# Reading a minibinder's interface with PaaI

A phenylalanine sits in a loop just past the end of a helix, offering its aromatic ring to anything that docks there. It belongs to our target, the phenylacetic acid degradation PaaI protein homolog from Sulfolobaceae. The site also takes in a nearby strand and the target's N-terminus, and our binder is a helical miniprotein of 88 residues.

Target sequence: MKESPFLKFLNIELEEIREGYARVSGVVAKDFLNLHNTAHGSFIFAIADAAFEYISNFSRDSVALHMDIDFRRPVKEGEKVIAEAFEESSGKTTSLYRIIVKNEDGKLVAYVTALVYHLDN

Starting binder: SKEHKRKVESLIEEYDAYDEEAENIDEDDEAAIKSLYDRVKALAERAEAVMKAAPKPTKKGALVRYNIAILLRHVKRLLKEVEAKNAQ

This is the structural model for those sequences.
Amino acid sequence: MKESPFLKFLNIELEEIREGYARVSGVVAKDFLNLHNTAHGSFIFAIADAAFEYISNFSRDSVALHMDIDFRRPVKEGEKVIAEAFEESSGKTTSLYRIIVKNEDGKLVAYVTALVYHLDN
Amino acid sequence: SKEHKRKVESLIEEYDAYDEEAENIDEDDEAAIKSLYDRVKALAERAEAVMKAAPKPTKKGALVRYNIAILLRHVKRLLKEVEAKNAQ
């Protein structure tokens, strides 16, 4: 029972976990920059995905069926980003999650929805 | 804390051993099945106590709380499997 090697590599930290909610944080490192010297979209997705993985697997065995991301604001090197995952609806077979990525000023960086399938529905 | 993390890791190792034992158990060996059932039930109780005693849901305890929640779900699934074998 260890931290994910991928999350450790990215230095993404679990800040809070409870039923129906998860929060993670990360800092945009130099190695995570795109060609415009802002956070690579794949890093922003990875932090959102981390919050989603924690919330969706906390209560049930889940696999992702669909994820959708809208990138809303760039983030610069050295800035902290926070991803919060919320359970939007919970069903026997599937559940829907919303993940909100913000910077330290509370501005929206990315908006994510995720649909999961429950393995022991 | 480091002590809580070690405790959860020890419980996970114990679960892994019981899960492997269940996979290889002789379905006709009623005593072995009963012994495994009792040990898995005790493990579930200990995991539940760790969850209740509790890692706080925030940063210092969050990962420990996540890991114990995952473990407890797996132990409960194993308990149901062994319970079904024990009832036959």
């Amino acid at each position: 029972m260890k931290e994910s090697p991928f999350l450790k590599f990215l230095n993404i930290e679990l800040e809070e976990i409870r039923e129906g909610y998860a929060r993670v944080s990360g800092v945009v490192a130099k190695d995570f920059l795109n060609l415009h010297n802002t956070a690579h979209g794949s890093f922003i997705f990875a932090i959102a995905d981390a919050a989603f993985e924690y919330i969706s697997n906390f209560s049930r065995d889940s696999v992702a069926l669909h994820m959708d991301i809208d990138f809303r604001r760039p983030v610069k090197e050295g800035e902290k980003v926070i991803a919060e995952a919320f359970e939007e609806s919970s069903g026997k077979t599937t559940s829907l999650y919303r993940i909100i990525v913000k910077n330290e000023d509370g501005k929206l960086v990315a908006y994510v929805t995720a649909l999961v399938y429950h393995l022991d529905n | 804390s480091k002590e809580h993390k070690r405790k959860v890791e020890s419980l996970i190792e114990e679960y892994d051993a019981y899960d492997e034992e269940a996979e290889n158990i002789d379905e006709d060996d009623e005593a072995a099945i009963k012994s495994l059932y009792d040990r898995v039930k005790a493990l579930a109780e200990r995991a539940e106590a760790v969850m209740k005693a509790a890692p706080k849901p925030t940063k210092k305890g969050a990962l420990v709380r996540y890991n114990i929640a995952i473990l407890l779900r797996h132990v409960k699934r194993l308990l149901k499997e062994v319970e079904a074998k024990n009832a036959q």

Every structure here is modelled, so take each effect on binding as a prediction, not a measurement.

At the start, binder helix 3 makes most of the contacts. Its R65, Y66 and A69 gather around that phenylalanine, target F58, while its R73 pairs with target D61. Each step mutates the baseline, the best binder so far, and is compared with it.

## The approach to the strand, and the scaffold behind it

Step 1. Does K56->E + T58->D outperform the starting design in binding the target?

Result: Yes, it is predicted to bind far better, and it becomes the baseline.

Both positions lie in the loop before helix 3. Position 56 has no lasting contact in either form, and D58 only grazes target E15, where T58 grazed E15 and E16. The larger changes are elsewhere. Binder Y15 now rests on target M1, binder D16 hydrogen-bonds to that methionine's backbone, and binder D19 forms a salt bridge with target K2. Backbone hydrogen bonds to target E15 and I17 disappear, as does binder L63's packing on target L14. The added negative charge may nudge the binder from the acidic strand toward the target's N-terminus, though neither mutation can be credited alone.

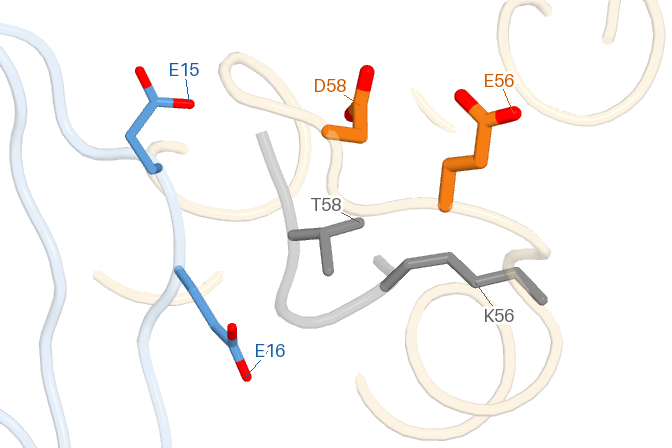
T58->D and K56->E are shown with target E15 and E16, with old side chains in gray, new ones in orange and target residues in blue. The close-ups each come from a single predicted structure, whose polar contacts are dashed; the text follows the consensus of the predictions, so the two can differ.

Step 2. What would you predict for target engagement after R39->K + A49->E?

Result: Probably no change, and the baseline stays.

Neither of these helix 2 positions keeps hold of the target before or after, which may be why they tolerate substitution.

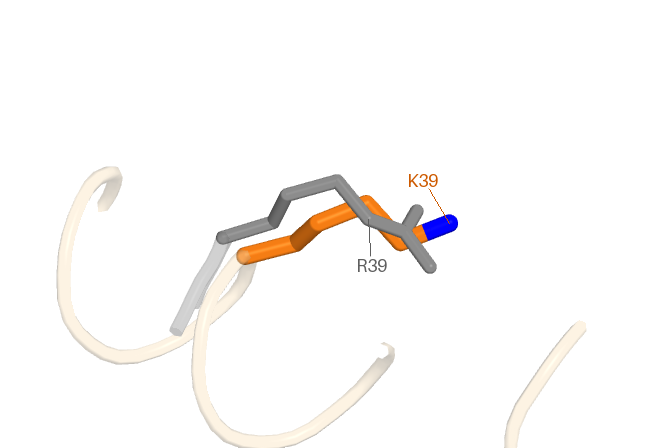
R39->K is shown, with no target residue near enough to draw.

## Helix 3 and the aromatic patch

Step 3. How would V64->W + Y66->F change the binder's engagement?

Result: It greatly weakens predicted engagement.

In the baseline, binder V64 lies against target M1, and binder Y66 nestles among target Y54, N57 and F58. The variant cannot be placed reliably on the target. Tryptophan's bulk or the missing tyrosine hydroxyl could be responsible.

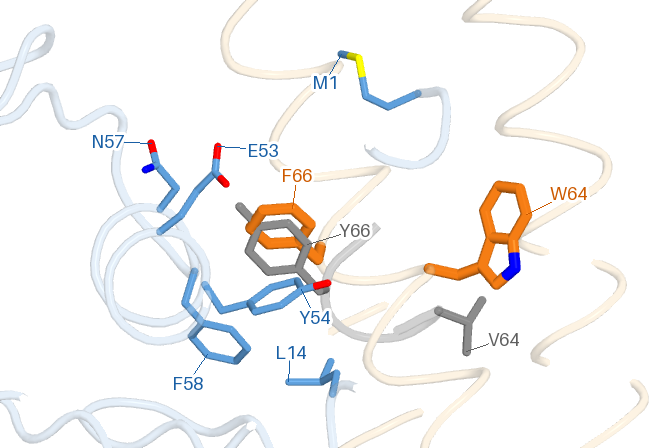
Y66->F and V64->W are shown with target M1, Y54, N57 and F58.

Step 4. Is it fair to say that I12->V + A62->L beats the baseline?

Result: No, it is expected to underperform.

On helix 1, the shorter V12 still reaches target M1. On helix 3, L62 meets target L14 and E15, where alanine met L14 and E16. Nearby packing rearranges, with binder R65 losing its packing on target I17 and binder Y66 picking it up. A larger residue against the strand may reseat the helix, although the valine could also contribute.

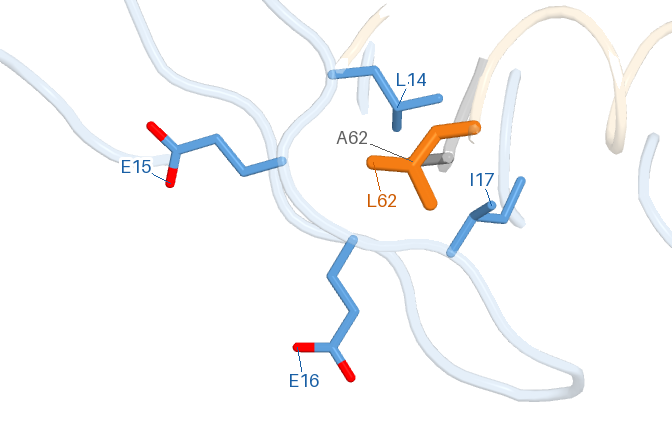
A62->L is shown beside target L14, E15, E16 and I17.

Step 5. What consequence do you expect from R65->W + Y66->F?

Result: Much weaker engagement is predicted.

Binder R65 hydrogen-bonds to the backbone of target I17 and leans on target I17 and F58. Tryptophan lacks its flexible reach and charged tip. No dependable pose emerges, and since binder Y66 also loses its hydroxyl, we cannot divide the blame.

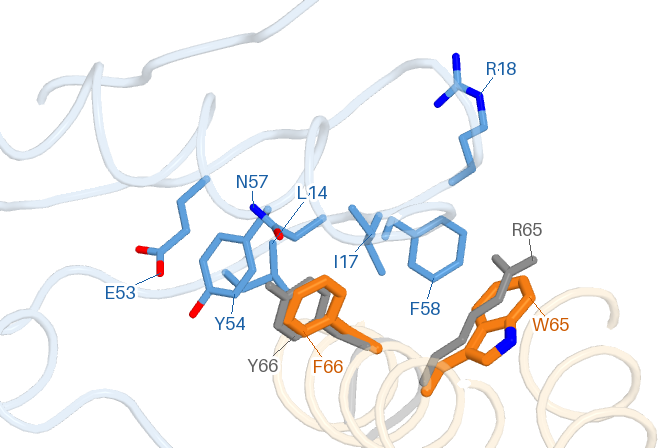
Y66->F and R65->W are overlaid on the earlier pose, near target I17, Y54, N57 and F58.

## Around the edges of the contact surface

Step 6. What would K5->E + E83->R do to engagement?

Result: It leaves modelled engagement about the same and is not kept.

These charge reversals, on helices 1 and 3, make no steady contact with the target. Binder R65 gains some packing against target R18, with no evident benefit.

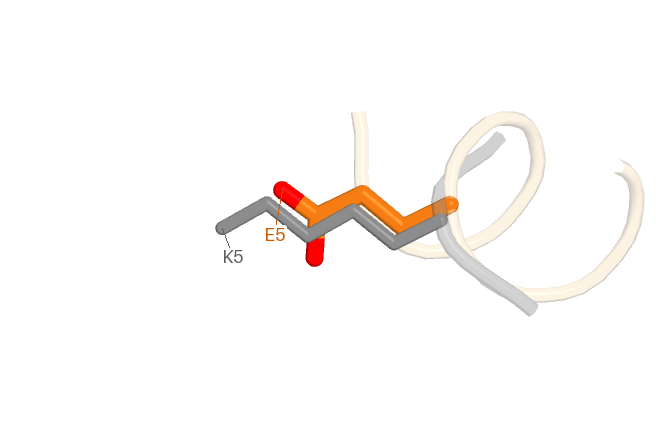
K5->E is shown, with no target residue within drawing range.

Step 7. Does G61->L + H74->K outperform the baseline?

Result: Yes, it is predicted to bind better, and both mutations are carried forward.

Neither helix 3 position holds the target before or after, and binder R65 actually loses its packing on target I17 and F58 while keeping its hydrogen bond. The contacts do not explain the gain. Leucine favors a helix more than glycine does, so a steadier helix is one possibility.

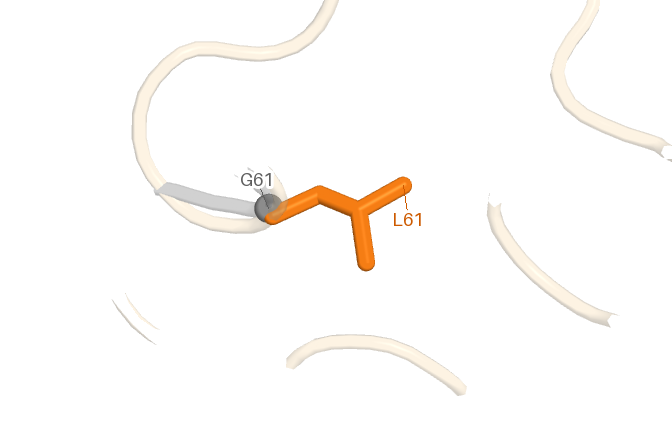
G61->L is shown, with no target residue close enough to appear.

## The target's N-terminus and exposed backbone

Step 8. What is your prediction for D16->V + R65->F?

Result: Engagement is expected to be much weaker.

Both binder residues hydrogen-bond to target backbone, D16 at M1 and R65 at I17, and neither new side chain can do so. V16 only brushes target M1, F65 settles on target F58, and binder Y66 loses contact with target N57. The new aromatic packing apparently cannot make up for what is lost.

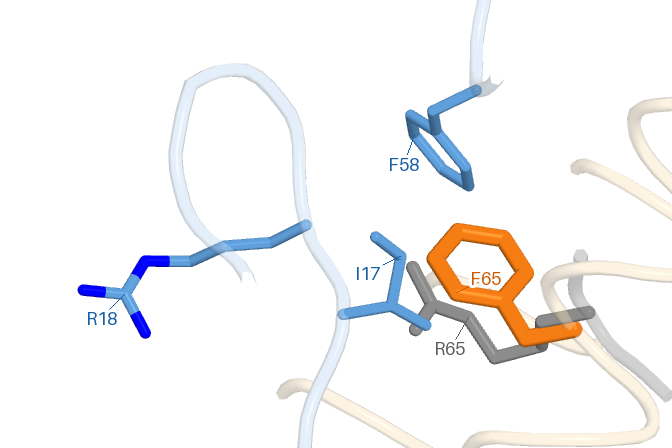
R65->F is shown with target I17, R18 and F58.

Step 9. How would D16->I + D19->A alter engagement?

Result: It sharply weakens computed engagement.

These helix 1 aspartates hold the backbone of target M1 and the charge of target K2. Their nonpolar replacements hold neither, and the binder adopts a different pose. The pair seems to help set its orientation.

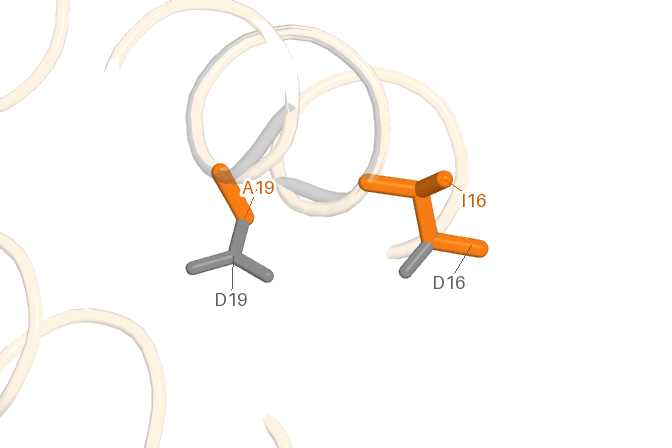
D16->I and D19->A are shown with the old binder overlaid on the new pose and no target residue near enough to draw.

Step 10. Would L63->Y + Y66->N bind better than the baseline?

Result: No, it is predicted to do far worse.

Binder L63, which now lies against target M1, grows into a bulky ring, while binder Y66 gives up the ring it sets against target Y54 and F58. Crowding or lost packing is plausible, but there is no trustworthy pose to inspect.

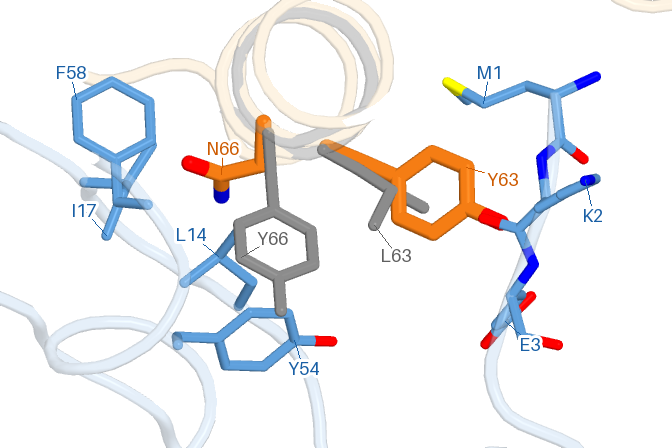
Y66->N and L63->Y are overlaid on the earlier pose, near target M1, L14, Y54 and F58.

## The loop from F58 to D61

Step 11. What follows for target engagement from I12->S + R73->Q?

Result: The prediction is a large loss.

Binder R73 hydrogen-bonds to the backbone of target N57 and F58, lies along target S59 and R60, and forms a salt bridge with target D61. Glutamine keeps those hydrogen bonds and adds one to the D61 backbone, but loses the salt bridge and the S59 contact. Meanwhile, binder S12 scarcely reaches target M1. Lost charge, lost hydrophobic packing or both may matter.

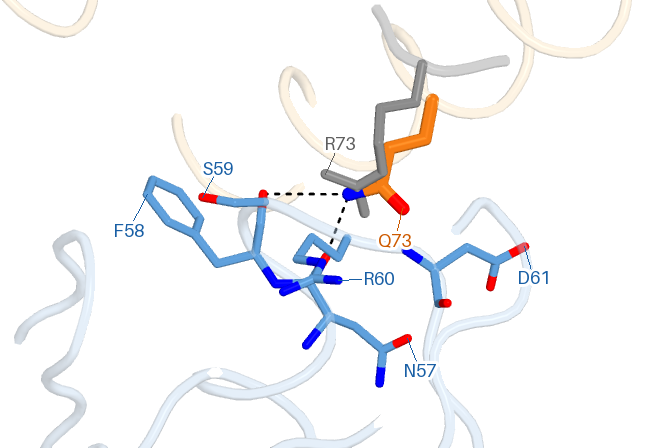
R73->Q is shown against target N57 through D61.

Step 12. How would engagement respond to V64->W + R73->S?

Result: It falls steeply in the prediction.

Serine is neutral and probably too short to span the target loop as arginine does, while tryptophan adds bulk beside target M1. The variant finds no convincing placement, so the cause stays open.

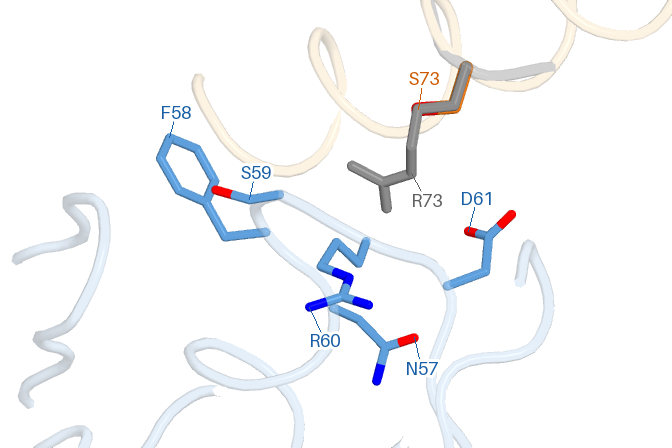
R73->S is overlaid on the earlier pose, beside target N57 through D61.

## Along the faces of helices 1 and 3

Step 13. Can we say that A62->T + I70->Q outperforms the baseline?

Result: No, its predicted binding is weaker.

Binder T62 keeps alanine's contacts with target L14 and E16 and adds target I17. Binder Q70 skims target N57, as isoleucine did. As in step 4, a larger residue at 62 accompanies a loss, suggesting that room against the strand is limited.

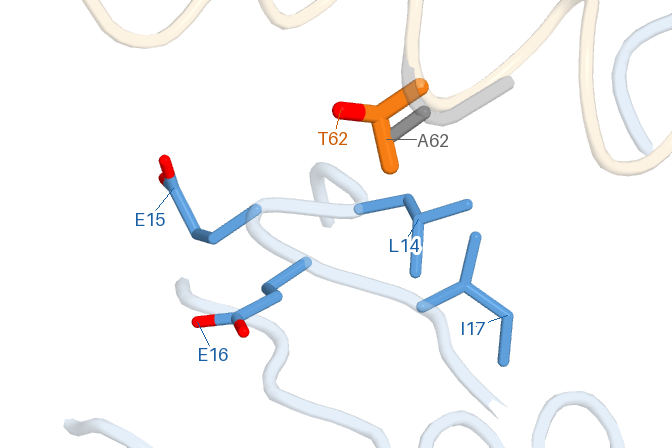
A62->T is shown with target L14, E15, E16 and I17.

Step 14. What would you forecast for D16->L + L63->K?

Result: Weaker engagement is expected.

Binder K63 preserves the packing on target M1 and adds a salt bridge to target E3. However, binder L16 cannot make aspartate's hydrogen bond to the M1 backbone, and binder K74 comes close to the like charge of target K2. These costs may outweigh the new ion pair.

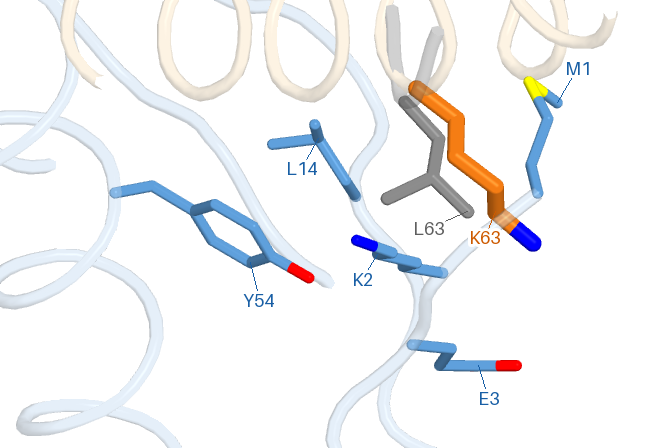
L63->K is shown with target M1, K2 and E3.

Step 15. How would Y66->A + R77->L affect the binder's hold?

Result: It greatly weakens the predicted hold.

Alanine removes the ring that fits among target Y54, N57 and F58. Farther along helix 3, leucine removes the charge that binder R77 pairs with target D61. Either loss could explain why no reliable complex emerges.

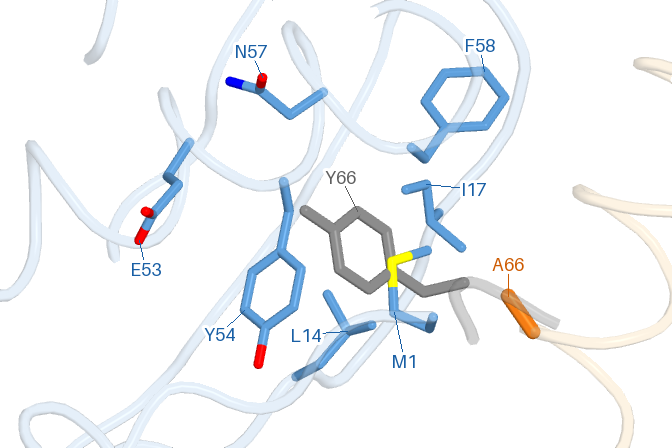
Y66->A is shown with target I17, Y54, N57 and F58.

Step 16. Does E48->V + Y66->H improve on the baseline?

Result: No, it is computed to bind far worse.

Binder H66 still touches target Y54 and F58 and hydrogen-bonds to the Y54 backbone, but it loses target N57. On helix 2, V48 gives up only a glancing contact with target F58. That makes the smaller, more polar ring at 66 the likelier cause.

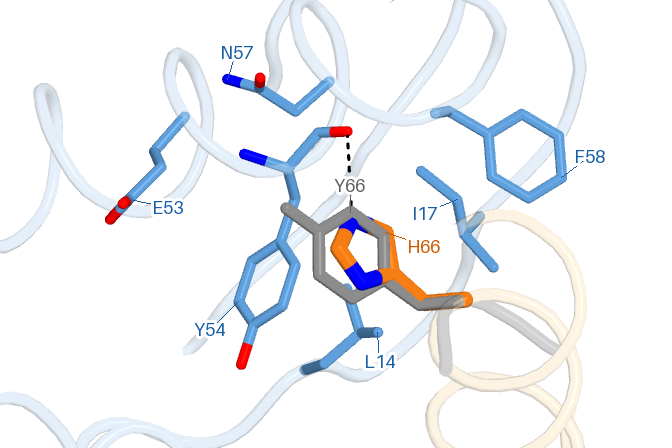
Y66->H is shown with target Y54, N57 and F58.

Step 17. What do you predict for I12->L + V64->W?

Result: Much weaker engagement is the computed answer.

Both original residues press on target M1. W64 still does, but L12 loses the contact despite being just as large as isoleucine. Binder K59 also loses its salt bridge to target E15, and binder N67 its packing on target K2. Shape seems to matter around this methionine, beyond hydrophobicity alone.

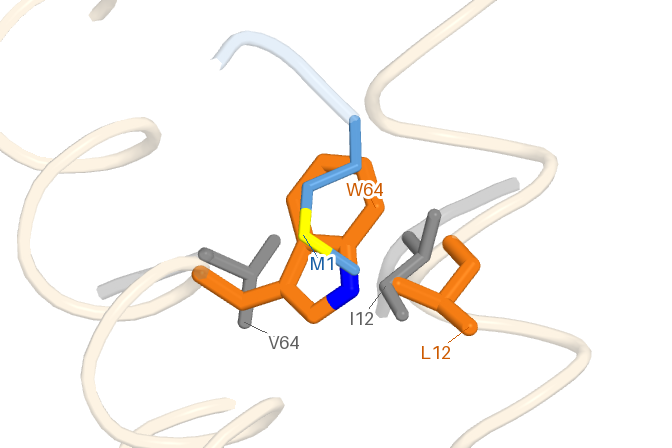
V64->W and I12->L are shown with target M1.

Step 18. How would D19->W + R65->D change engagement?

Result: It weakens predicted engagement severely.

Tryptophan cannot form the salt bridge with target K2. Aspartate cannot donate arginine's hydrogen bond to the backbone of target I17, and it brings negative charge toward an acidic strand. These remain inferences, because the variant's pose is uncertain.

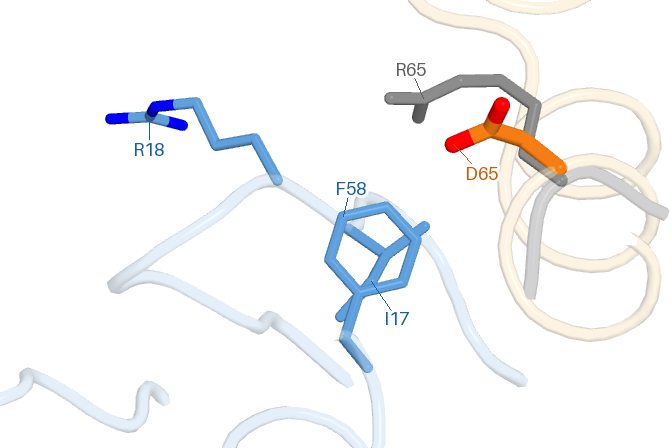
R65->D is overlaid on the earlier pose, near target I17, R18 and F58.

Step 19. Would I70->R + K74->H outperform the baseline?

Result: No, predicted performance is on par, and the baseline stays.

Binder R70 trades a light touch on target N57 for a salt bridge with target D61, which binder R73 and R77 already engage. Position 74 returns to histidine and remains out of contact. The extra bridge may be redundant, or the two mutations may offset each other.

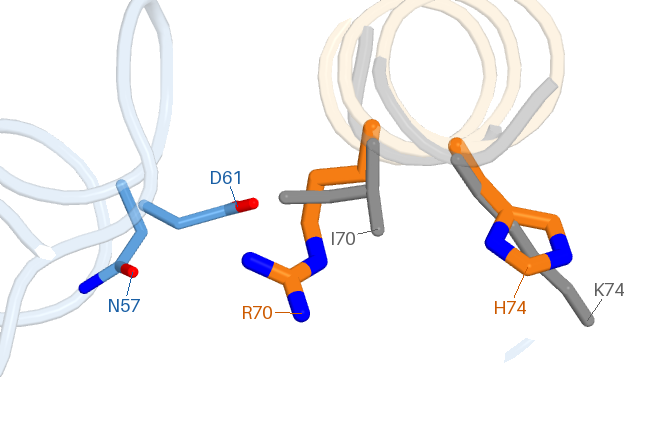
I70->R and K74->H are shown with target N57 and D61.

## The whole interface

The best design comes from step 7 and carries K56->E + T58->D + G61->L + H74->K. It is predicted to bind far better than the start, with a confidently modelled interface, although none of the four new side chains makes a firm target contact.

Final binder: SKEHKRKVESLIEEYDAYDEEAENIDEDDEAAIKSLYDRVKALAERAEAVMKAAPEPDKKLALVRYNIAILLRKVKRLLKEVEAKNAQ

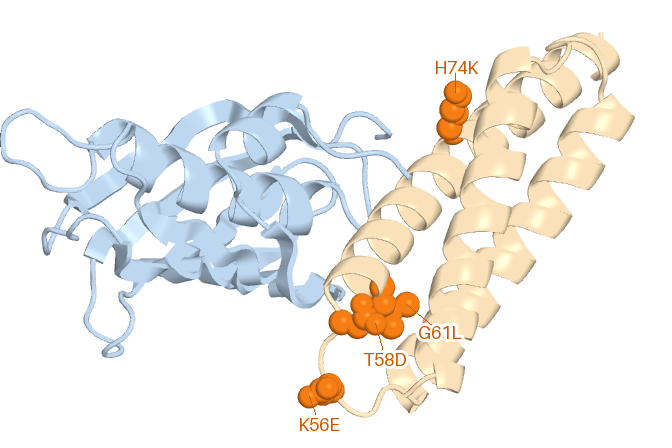
The final complex is shown with the target in pale blue, the binder in pale orange and the side chains that differ from the start as orange spheres.

So what does this target want? The mutations come in pairs, so each preference is an inference. At the center, the predictions favor tyrosine at binder position 66, against target Y54, N57 and F58. They favor arginine at 65 for the backbone of target I17, and at 73 for the target loop and its D61, with binder R77 in support. Along the target's strand, they favor a small alanine at 62, and the best design pairs binder K59 with target E13 and E15.

Around target M1 and K2, they favor the binder's aspartates at 16 and 19 and its aliphatic I12, L63 and V64. They also favor the binder's acidic E56 and D58 together, and its L61 and K74 together.

The predictions argue against adding bulk at binder positions 62 or 64, replacing the tyrosine at 66 even with another ring, and trading side chains that bond to target backbone for hydrophobic ones. A new contact alone is no assurance of better predicted binding.